# Recognition of a Maricaulis ASCH Domain by a Helical Minibinder

The target was an ASCH domain-containing protein from Maricaulis, or possibly one domain of it: MTPEQEKAWQAFCQTRGHEGTPVFVGAFGDGPELADELLALILIDQKTATCSRAIWYGQQGLALPEPGDLCLILDGQGRPRCVIETVSARIAPFSSGDADFARAEGEGDLSFEWWRAAHVDYFTREAARAGLTFDLDEDVVFEHFRRVWTVPETDAE

The starting binder had 83 residues: GVSNRAARVIEAALVKRFRELQKDPSLTKDEVRERLEKEAREALRRRGFSDEEIEEAMPYAKKFTRVLVGVWGQRKALREAAQ

Predicted complex (target, then binder):
């Protein structure tokens, strides 16, 4: 964590009586522009779910998410903006995704068709960077979360 | 870029204003956009940012507003389809 990220995390810990470190510090998406867009959706409670290929966790050296896990979420410039808490997580084939999950992920037009197409594109590009292909039956982690803290607009508030 | 402080002021102000505007289904997307952009400027001015600092921050405010206006349109369309 950078000094700014550590300061935000300590402010969260003081506010909530929490001790420990976040299980993950990072931004959503695969670039600064998408990270900012997805963060905006989180800040208005539109995005409350995320879907990642199960292999991605191993590639990042991360444990699979469990309820209660806390993540420090960054903007596209690496600045800390909020803390999210995992509500639930399950591993299942990507083809098991449904309209309820698409709506909870909160992206695009909220339709299942948009969600499936966007994630097939995203996961295909991700797999190709590693010389792999993406298959609709590949295991993914379907995660629901909630935002439990937002970095205050001023330090003295 | 936008300063960290300006970004945080914009985010807080626009989230709050967006929730208030959700209570008025008669607004158009253009009206929502205009009100959100106006609020970003006013919120920064209330926090003591100069006119120059406000203009430097407005590209970020407009980007954030674009996301919110998109969500506005989705929610309006879903409500109308459900009725």
């Amino acid at each position: 964590m950078t000094p700014e990220q550590e300061k935000a995390w300590q402010a969260f810990c003081q506010t909530r009586g929490h001790e420990g470190t976040p299980v993950f510090v990072g931004a959503f998406g695969d670039g600064p522009e998408l990270a900012d867009e997805l963060l905006a959706l989180i800040l208005i409670d539109q995005k409350t779910a995320t879907c990642s290929r199960a292999i991605w966790y191993g590639q990042q050296g991360l444990a699979l998410p469990e309820p209660g896990d806390l993540c420090l979420i960054l903007d596209g410039q690496g600045r800390p903006r909020c803390v999210i808490e995992t509500v639930s997580a399950r591993i299942a084939p990507f083809s098991s995704g449904d309209a309820d999950f698409a709506r909870a992920e909160g992206e695009g037009d909220l339709s299942f068709e948009w969600w499936r197409a966007a994630h097939v594109d995203y996961f295909t590009r991700e797999a190709a960077r590693a010389g792999l292909t993406f298959d609709l039956d590949e295991d993914v982690v379907f995660e629901h979360f909630r935002r439990v803290w937002t970095v205050p607009e001023t330090d003295a508030e | 870029g936008v300063s960290n402080r300006a970004a945080r002021v914009i985010e807080a102000a626009l989230v709050k204003r967006f929730r208030e505007l959700q209570k008025d289904p008669s607004l158009t997307k253009d009206e929502v956009r205009e009100r959100l952009e106006k609020e970003a400027r006013e919120a920064l001015r209330r926090r003591g940012f100069s006119d120059e600092e406000i203009e430097e921050a407005m590209p970020y405010a407009k980007k954030f507003t674009r996301v919110l206006v998109g969500v506005w349109g989705q929610r309006k369309a879903l409500r109308e389809a459900a009725q």

The site centred on a target helix bearing Asp36, Glu37, Ala40, Leu41, Leu43 and Ile44, followed by a loop with Asp45 and Gln46. Around it lay the target's Arg79, Arg81, Arg103, Leu110 and an acidic tail including Glu153 and Asp155. The binder met this surface mainly with its first and third helices.

All structures and effects on binding described here came from computer prediction, not from experiment. Each mutant was built on, and compared with, the best design so far, called the incumbent.

## The polar margins

The first mutant had threonine in place of Arg75, a third-helix residue that hydrogen-bonded to the target's Gln46. It underperformed badly in silico. Thr75 made no stable contact, probably being too short to reach Gln46, and the binder's distant Arg8 also lost its salt bridge to the target's Asp155.

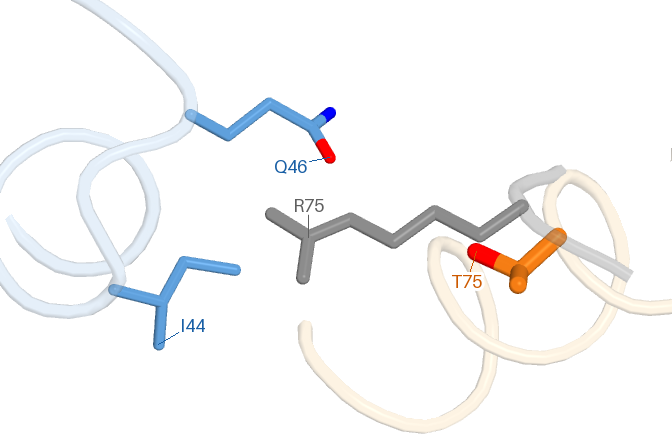
Threonine in place of binder Arg75 near target Ile44 and Gln46, with the old side chain gray, the new one orange and target residues blue. Each close-up shows one of several predicted models, with close polar atoms joined by dashes; only those that persist from model to model count as bonds in the text.

Next came aspartate in place of Asn4, which sat early in the first helix, hydrogen-bonded to the target's Glu4 and Arg81 and rested against its Arg79. The modelled interface improved, and this mutant became the incumbent. Asp4 kept the Arg79 contact and formed a salt bridge with Arg81, while the binder's Val15 gained contact with the target's Ile44. A negative charge beside these arginines plausibly outweighed repulsion from Glu4.

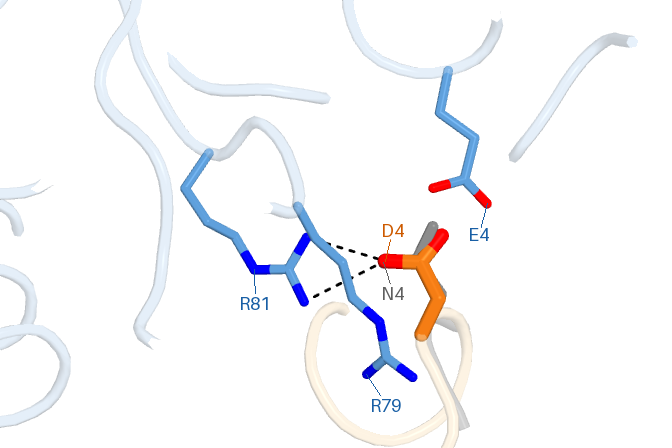
Aspartate in place of binder Asn4, with target Glu4, Arg79 and Arg81.

## Along the central target helix

One mutant combined histidine in place of Phe18 with isoleucine in place of Lys63. From the first helix, Phe18 had packed against the target's Ile44; from the third, Lys63 had formed salt bridges with its Glu33 and Asp36. The pair was predicted to be severely damaging. Both new side chains only grazed the target, so nonpolar packing and charge pairing had been given up together.

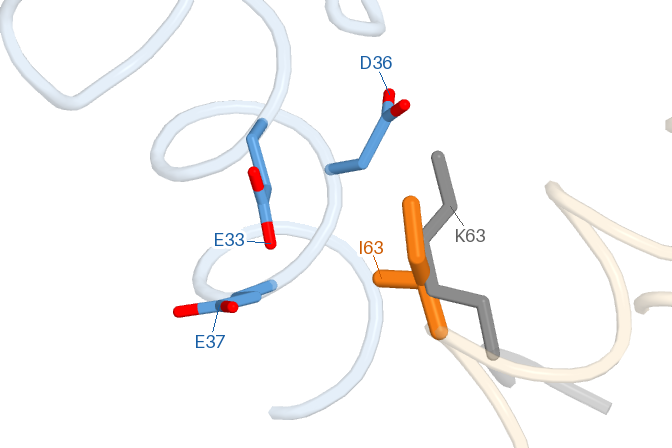
Isoleucine in place of binder Lys63, with target Glu33, Asp36 and Glu37.

Histidine in place of Phe18, the partner of the target's Ile44, was then tried alone. It underperformed in silico, though by less than the double mutant. His18 scarcely reached Ile44, suggesting that a smaller, more polar ring covered this hydrophobic side chain poorly. The gap between the two mutants implied an added cost from Ile63.

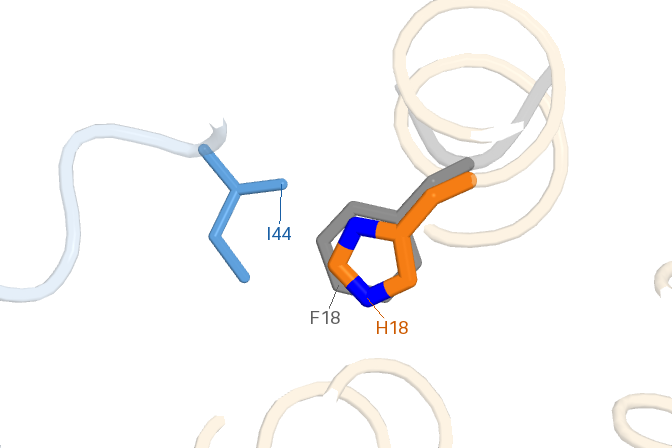
Histidine in place of binder Phe18, with target Ile44.

Leucine in place of Arg19 altered a first-helix residue that paired with the target's Asp45 but also lay near its positive Arg147. The swap was predicted to be tolerated, and the incumbent stayed. Leu19 found no lasting partner; perhaps the lost attraction and the relieved repulsion roughly cancelled.

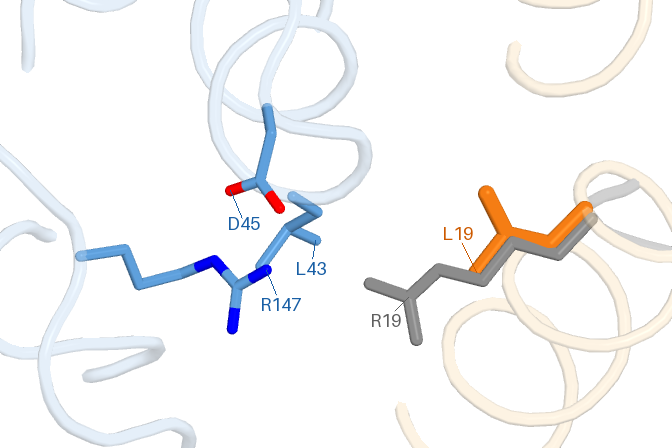
Leucine in place of binder Arg19, with target Leu43, Asp45 and Arg147.

## The acidic tail and the outer contacts

Glycine in place of Arg8 removed a first-helix side chain that lay near the target's Arg81 and engaged its tail, hydrogen-bonding to the Pro152 backbone, lying against Glu153 and pairing with Asp155. The modelled interface deteriorated sharply. Gly8 only brushed the target, and the binder's Asp4 lost its bridge to Arg81. The missing hold on the tail was the likely cause, although glycine also tends to destabilize helices.

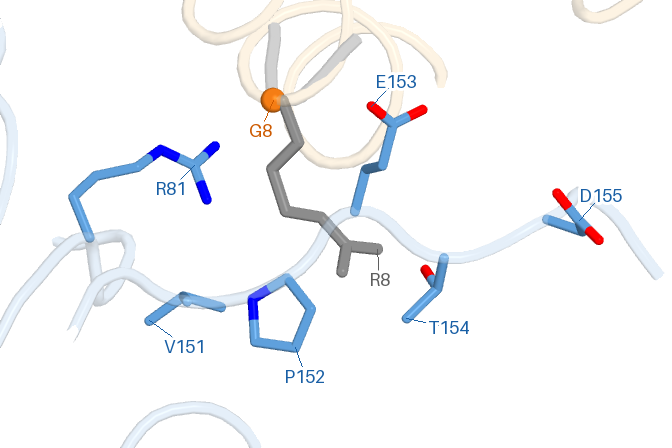
Glycine in place of binder Arg8, with target Arg81 and Val151 through Asp155.

Another mutant carried isoleucine in place of Tyr60, a third-helix residue in faint contact with the target's Asp36. It fell far short of the incumbent in silico. Ile60 made no consistent contact, and the binder's Val2 and Val15 lost their interactions with the target's Arg79 and Ile44, respectively. The faint original contact did not explain so large an effect; the tyrosine may have supported the binder's own shape.

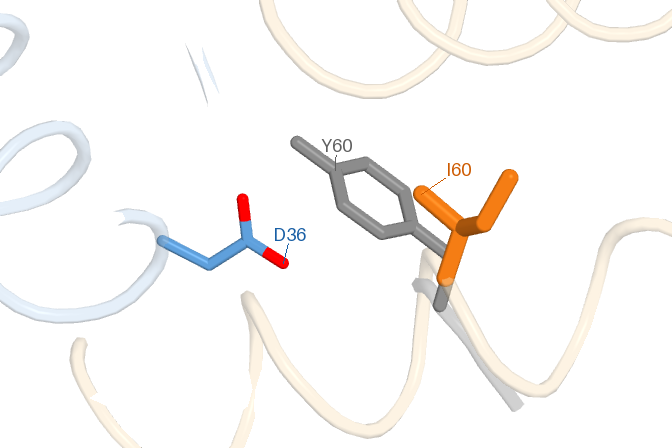
Isoleucine in place of binder Tyr60, with target Asp36.

At the far end of that helix, isoleucine in place of Leu78 changed a residue that just brushed the target's Leu110. Predicted binding was essentially unchanged, and the swap was not kept. Ile78 made the same glancing contact, apparently too loose for side-chain shape to matter.

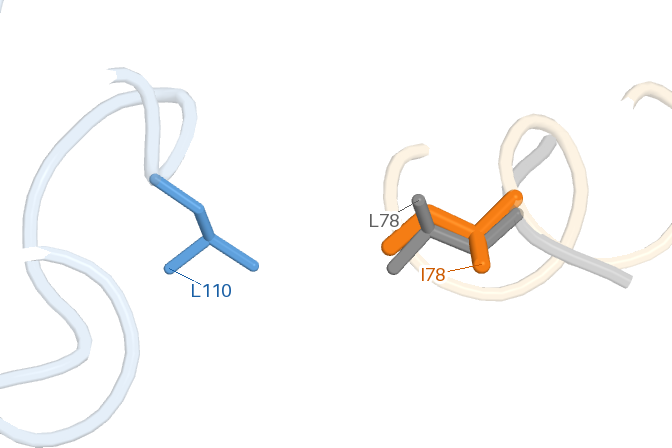
Isoleucine in place of binder Leu78, with target Leu110.

## The hydrophobic centre and its charged neighbours

Leucine in place of Val15 was paired with phenylalanine in place of Lys63. Val15 had nestled against the target's Leu43 and Ile44, while Lys63 had bridged to its Glu33 and Asp36. The combination was predicted to be highly damaging, and no reliable bound arrangement emerged. Crowding at position 15 or an oily ring facing acidic groups could each have been responsible.

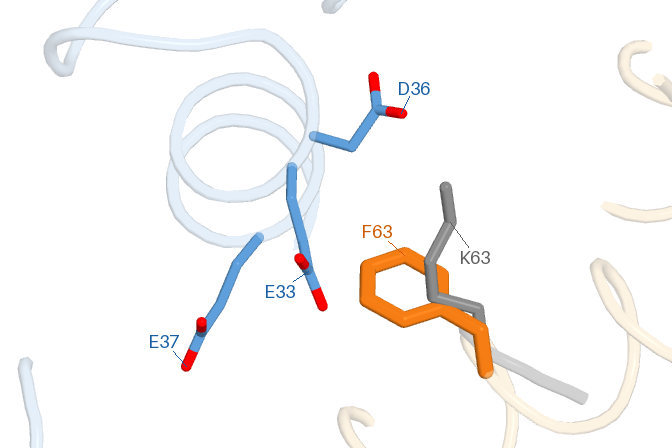
Phenylalanine in place of binder Lys63, with target Glu33, Asp36 and Glu37.

Glutamine in place of Asp4 came with histidine in place of Lys63, altering the binder's salt bridges to the target's Arg81 and to its Glu33 and Asp36, respectively. This mutant underperformed heavily in silico and could not be placed on the target with confidence. Removing charge at two separate places may have been too much, but the swaps' individual effects were unresolved.

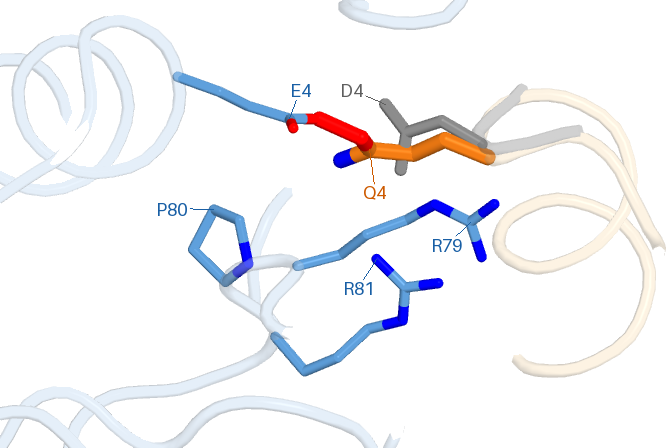
Glutamine in place of binder Asp4, with target Glu4, Arg79, Pro80 and Arg81.

## The length of the third helix

Lysine in place of Arg66, which had no regular target partner, accompanied glutamate in place of Leu78, which grazed the target's Leu110. The mutant outperformed the incumbent in silico and succeeded it, so both swaps were carried forward. Glu78 formed a salt bridge with the target's Arg103, whereas Lys66 remained unengaged and the binder's Lys63 lost its salt bridges. The new charge pair was the most visible explanation, though neither swap was tested alone.

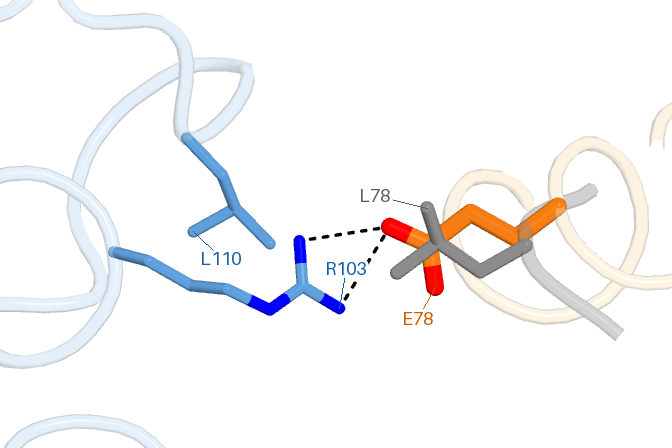
Glutamate in place of binder Leu78, with target Arg103 and Leu110.

Alanine in place of Val67 shortened a side chain seated among the target's Glu37, Ala40 and Leu41. The modelled interface deteriorated drastically, leaving no trustworthy pose. A lone methyl group probably could not fill the space that valine had occupied.

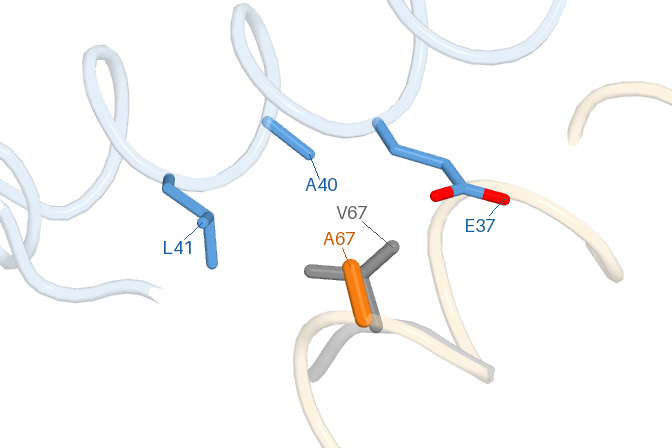
Alanine in place of binder Val67, with target Glu37, Ala40 and Leu41.

## Across the first and third helices

Tyrosine in place of Asp4 was combined with leucine in place of Phe64. Asp4 had engaged the target's Arg79 and Arg81, and Phe64 had covered its Ala40 and Leu43. The pair was predicted to be tolerated and was not adopted. Tyr4 lay against the target's Glu4, Arg79 and Pro80 and hydrogen-bonded to the Pro80 backbone, while Leu64 made only marginal contact. A gain may have offset a loss; either way, an acid at position 4 was not indispensable here.

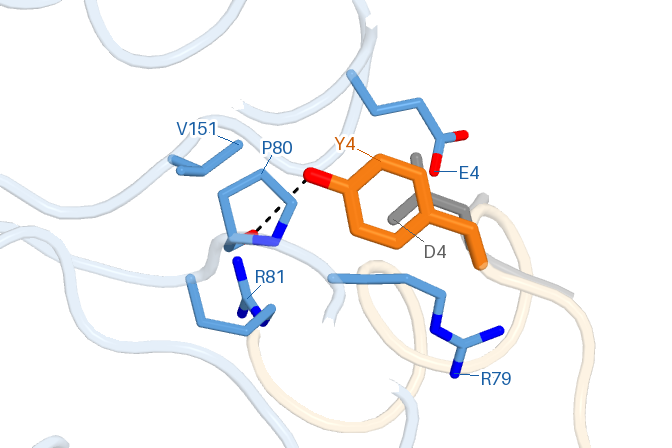
Tyrosine in place of binder Asp4, with target Glu4, Arg79, Pro80, Arg81 and Val151.

Histidine in place of Phe18 returned, now with lysine in place of Gln22. Phe18 had rested on the target's Ile44, whereas Gln22 had no steady partner. A large loss of binding was predicted. His18 again scarcely met Ile44, the binder's Val15 lost contact with it too, and Lys22 stayed unengaged. Poorer coverage of Ile44 fitted the earlier results, although Lys22 or the changed incumbent may have added to the cost.

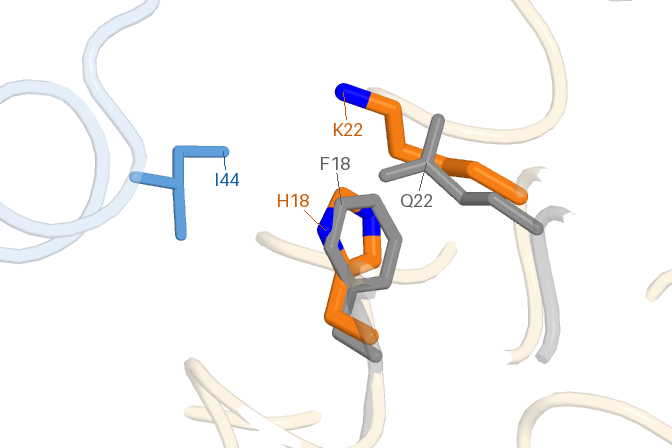
Histidine in place of binder Phe18 and lysine in place of binder Gln22, with target Ile44.

Lysine in place of Arg19 preserved the positive charge near the target's Asp45 and Arg147. The mutant performed on a par with the incumbent in silico and was set aside. Lys19, like Leu19, held no persistent contact, again suggesting that the bridge to Asp45 brought little net benefit.

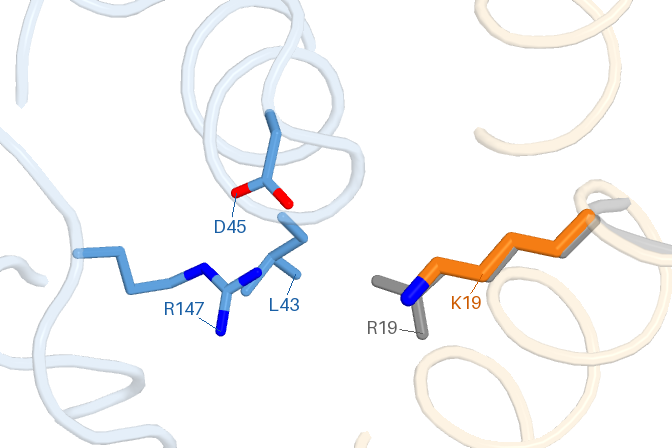
Lysine in place of binder Arg19, with target Leu43, Asp45 and Arg147.

Tryptophan in place of Met58 was joined to isoleucine in place of Lys63; neither third-helix residue steadily touched the target in this incumbent. The modelled interface deteriorated. Trp58 stayed clear of the target, Ile63 packed against its Asp36 and Glu37, and the binder's Lys66 gained salt bridges with the target's Glu33 and Glu37. These added contacts did not explain the decline. Covering acids with a nonpolar group, or fitting a bulky ring into the binder, may have been costly.

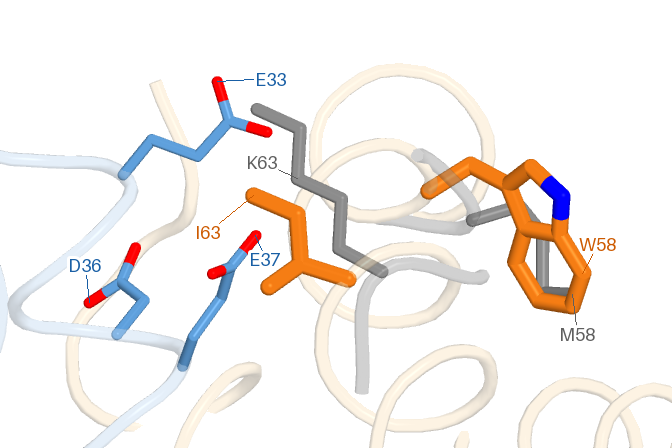
Isoleucine in place of binder Lys63 and tryptophan in place of binder Met58, with target Glu33, Asp36 and Glu37.

## What the target favored

The best design carried Asp4, Lys66 and Glu78, far outperformed the starting binder in silico, and had a confidently modelled interface: GVSDRAARVIEAALVKRFRELQKDPSLTKDEVRERLEKEAREALRRRGFSDEEIEEAMPYAKKFTKVLVGVWGQRKAEREAAQ

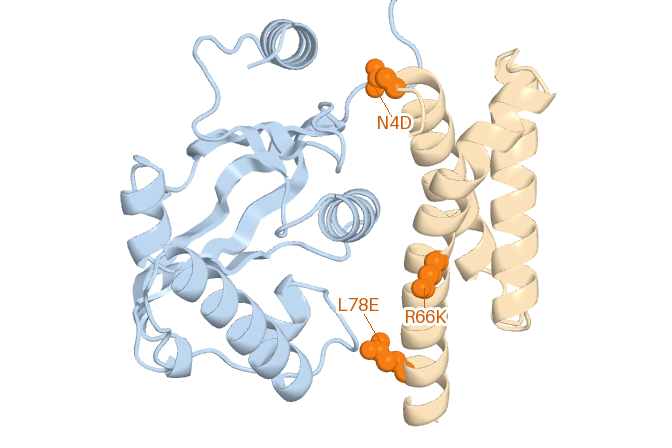
The final complex, with the target pale blue, the binder pale orange and side chains that differ from the start as orange spheres.

The predictions favored a hydrophobic centre over the target's Ala40, Leu41, Leu43 and Ile44. In the binder, phenylalanine was preferred to histidine at position 18 and valine to alanine at 67, with Val15, Phe64, Leu68 and Val71 completing the patch.

Around it, they favored long polar side chains: binder Arg8 for the target's acidic tail and binder Arg75 for its Gln46. Acids facing the target's arginines also fared well, namely Asp4 beside Arg81 and, as part of a double swap, Glu78 beside Arg103. Binder position 19 accepted arginine, lysine or leucine.

The predictions argued against shortening the binder's Arg8, Val67 or Arg75, making position 18 polar, or trading Tyr60 for isoleucine. Lys63 seemed best retained near the target's acidic patch, since every mutant replacing it underperformed in silico, although each also carried a second swap.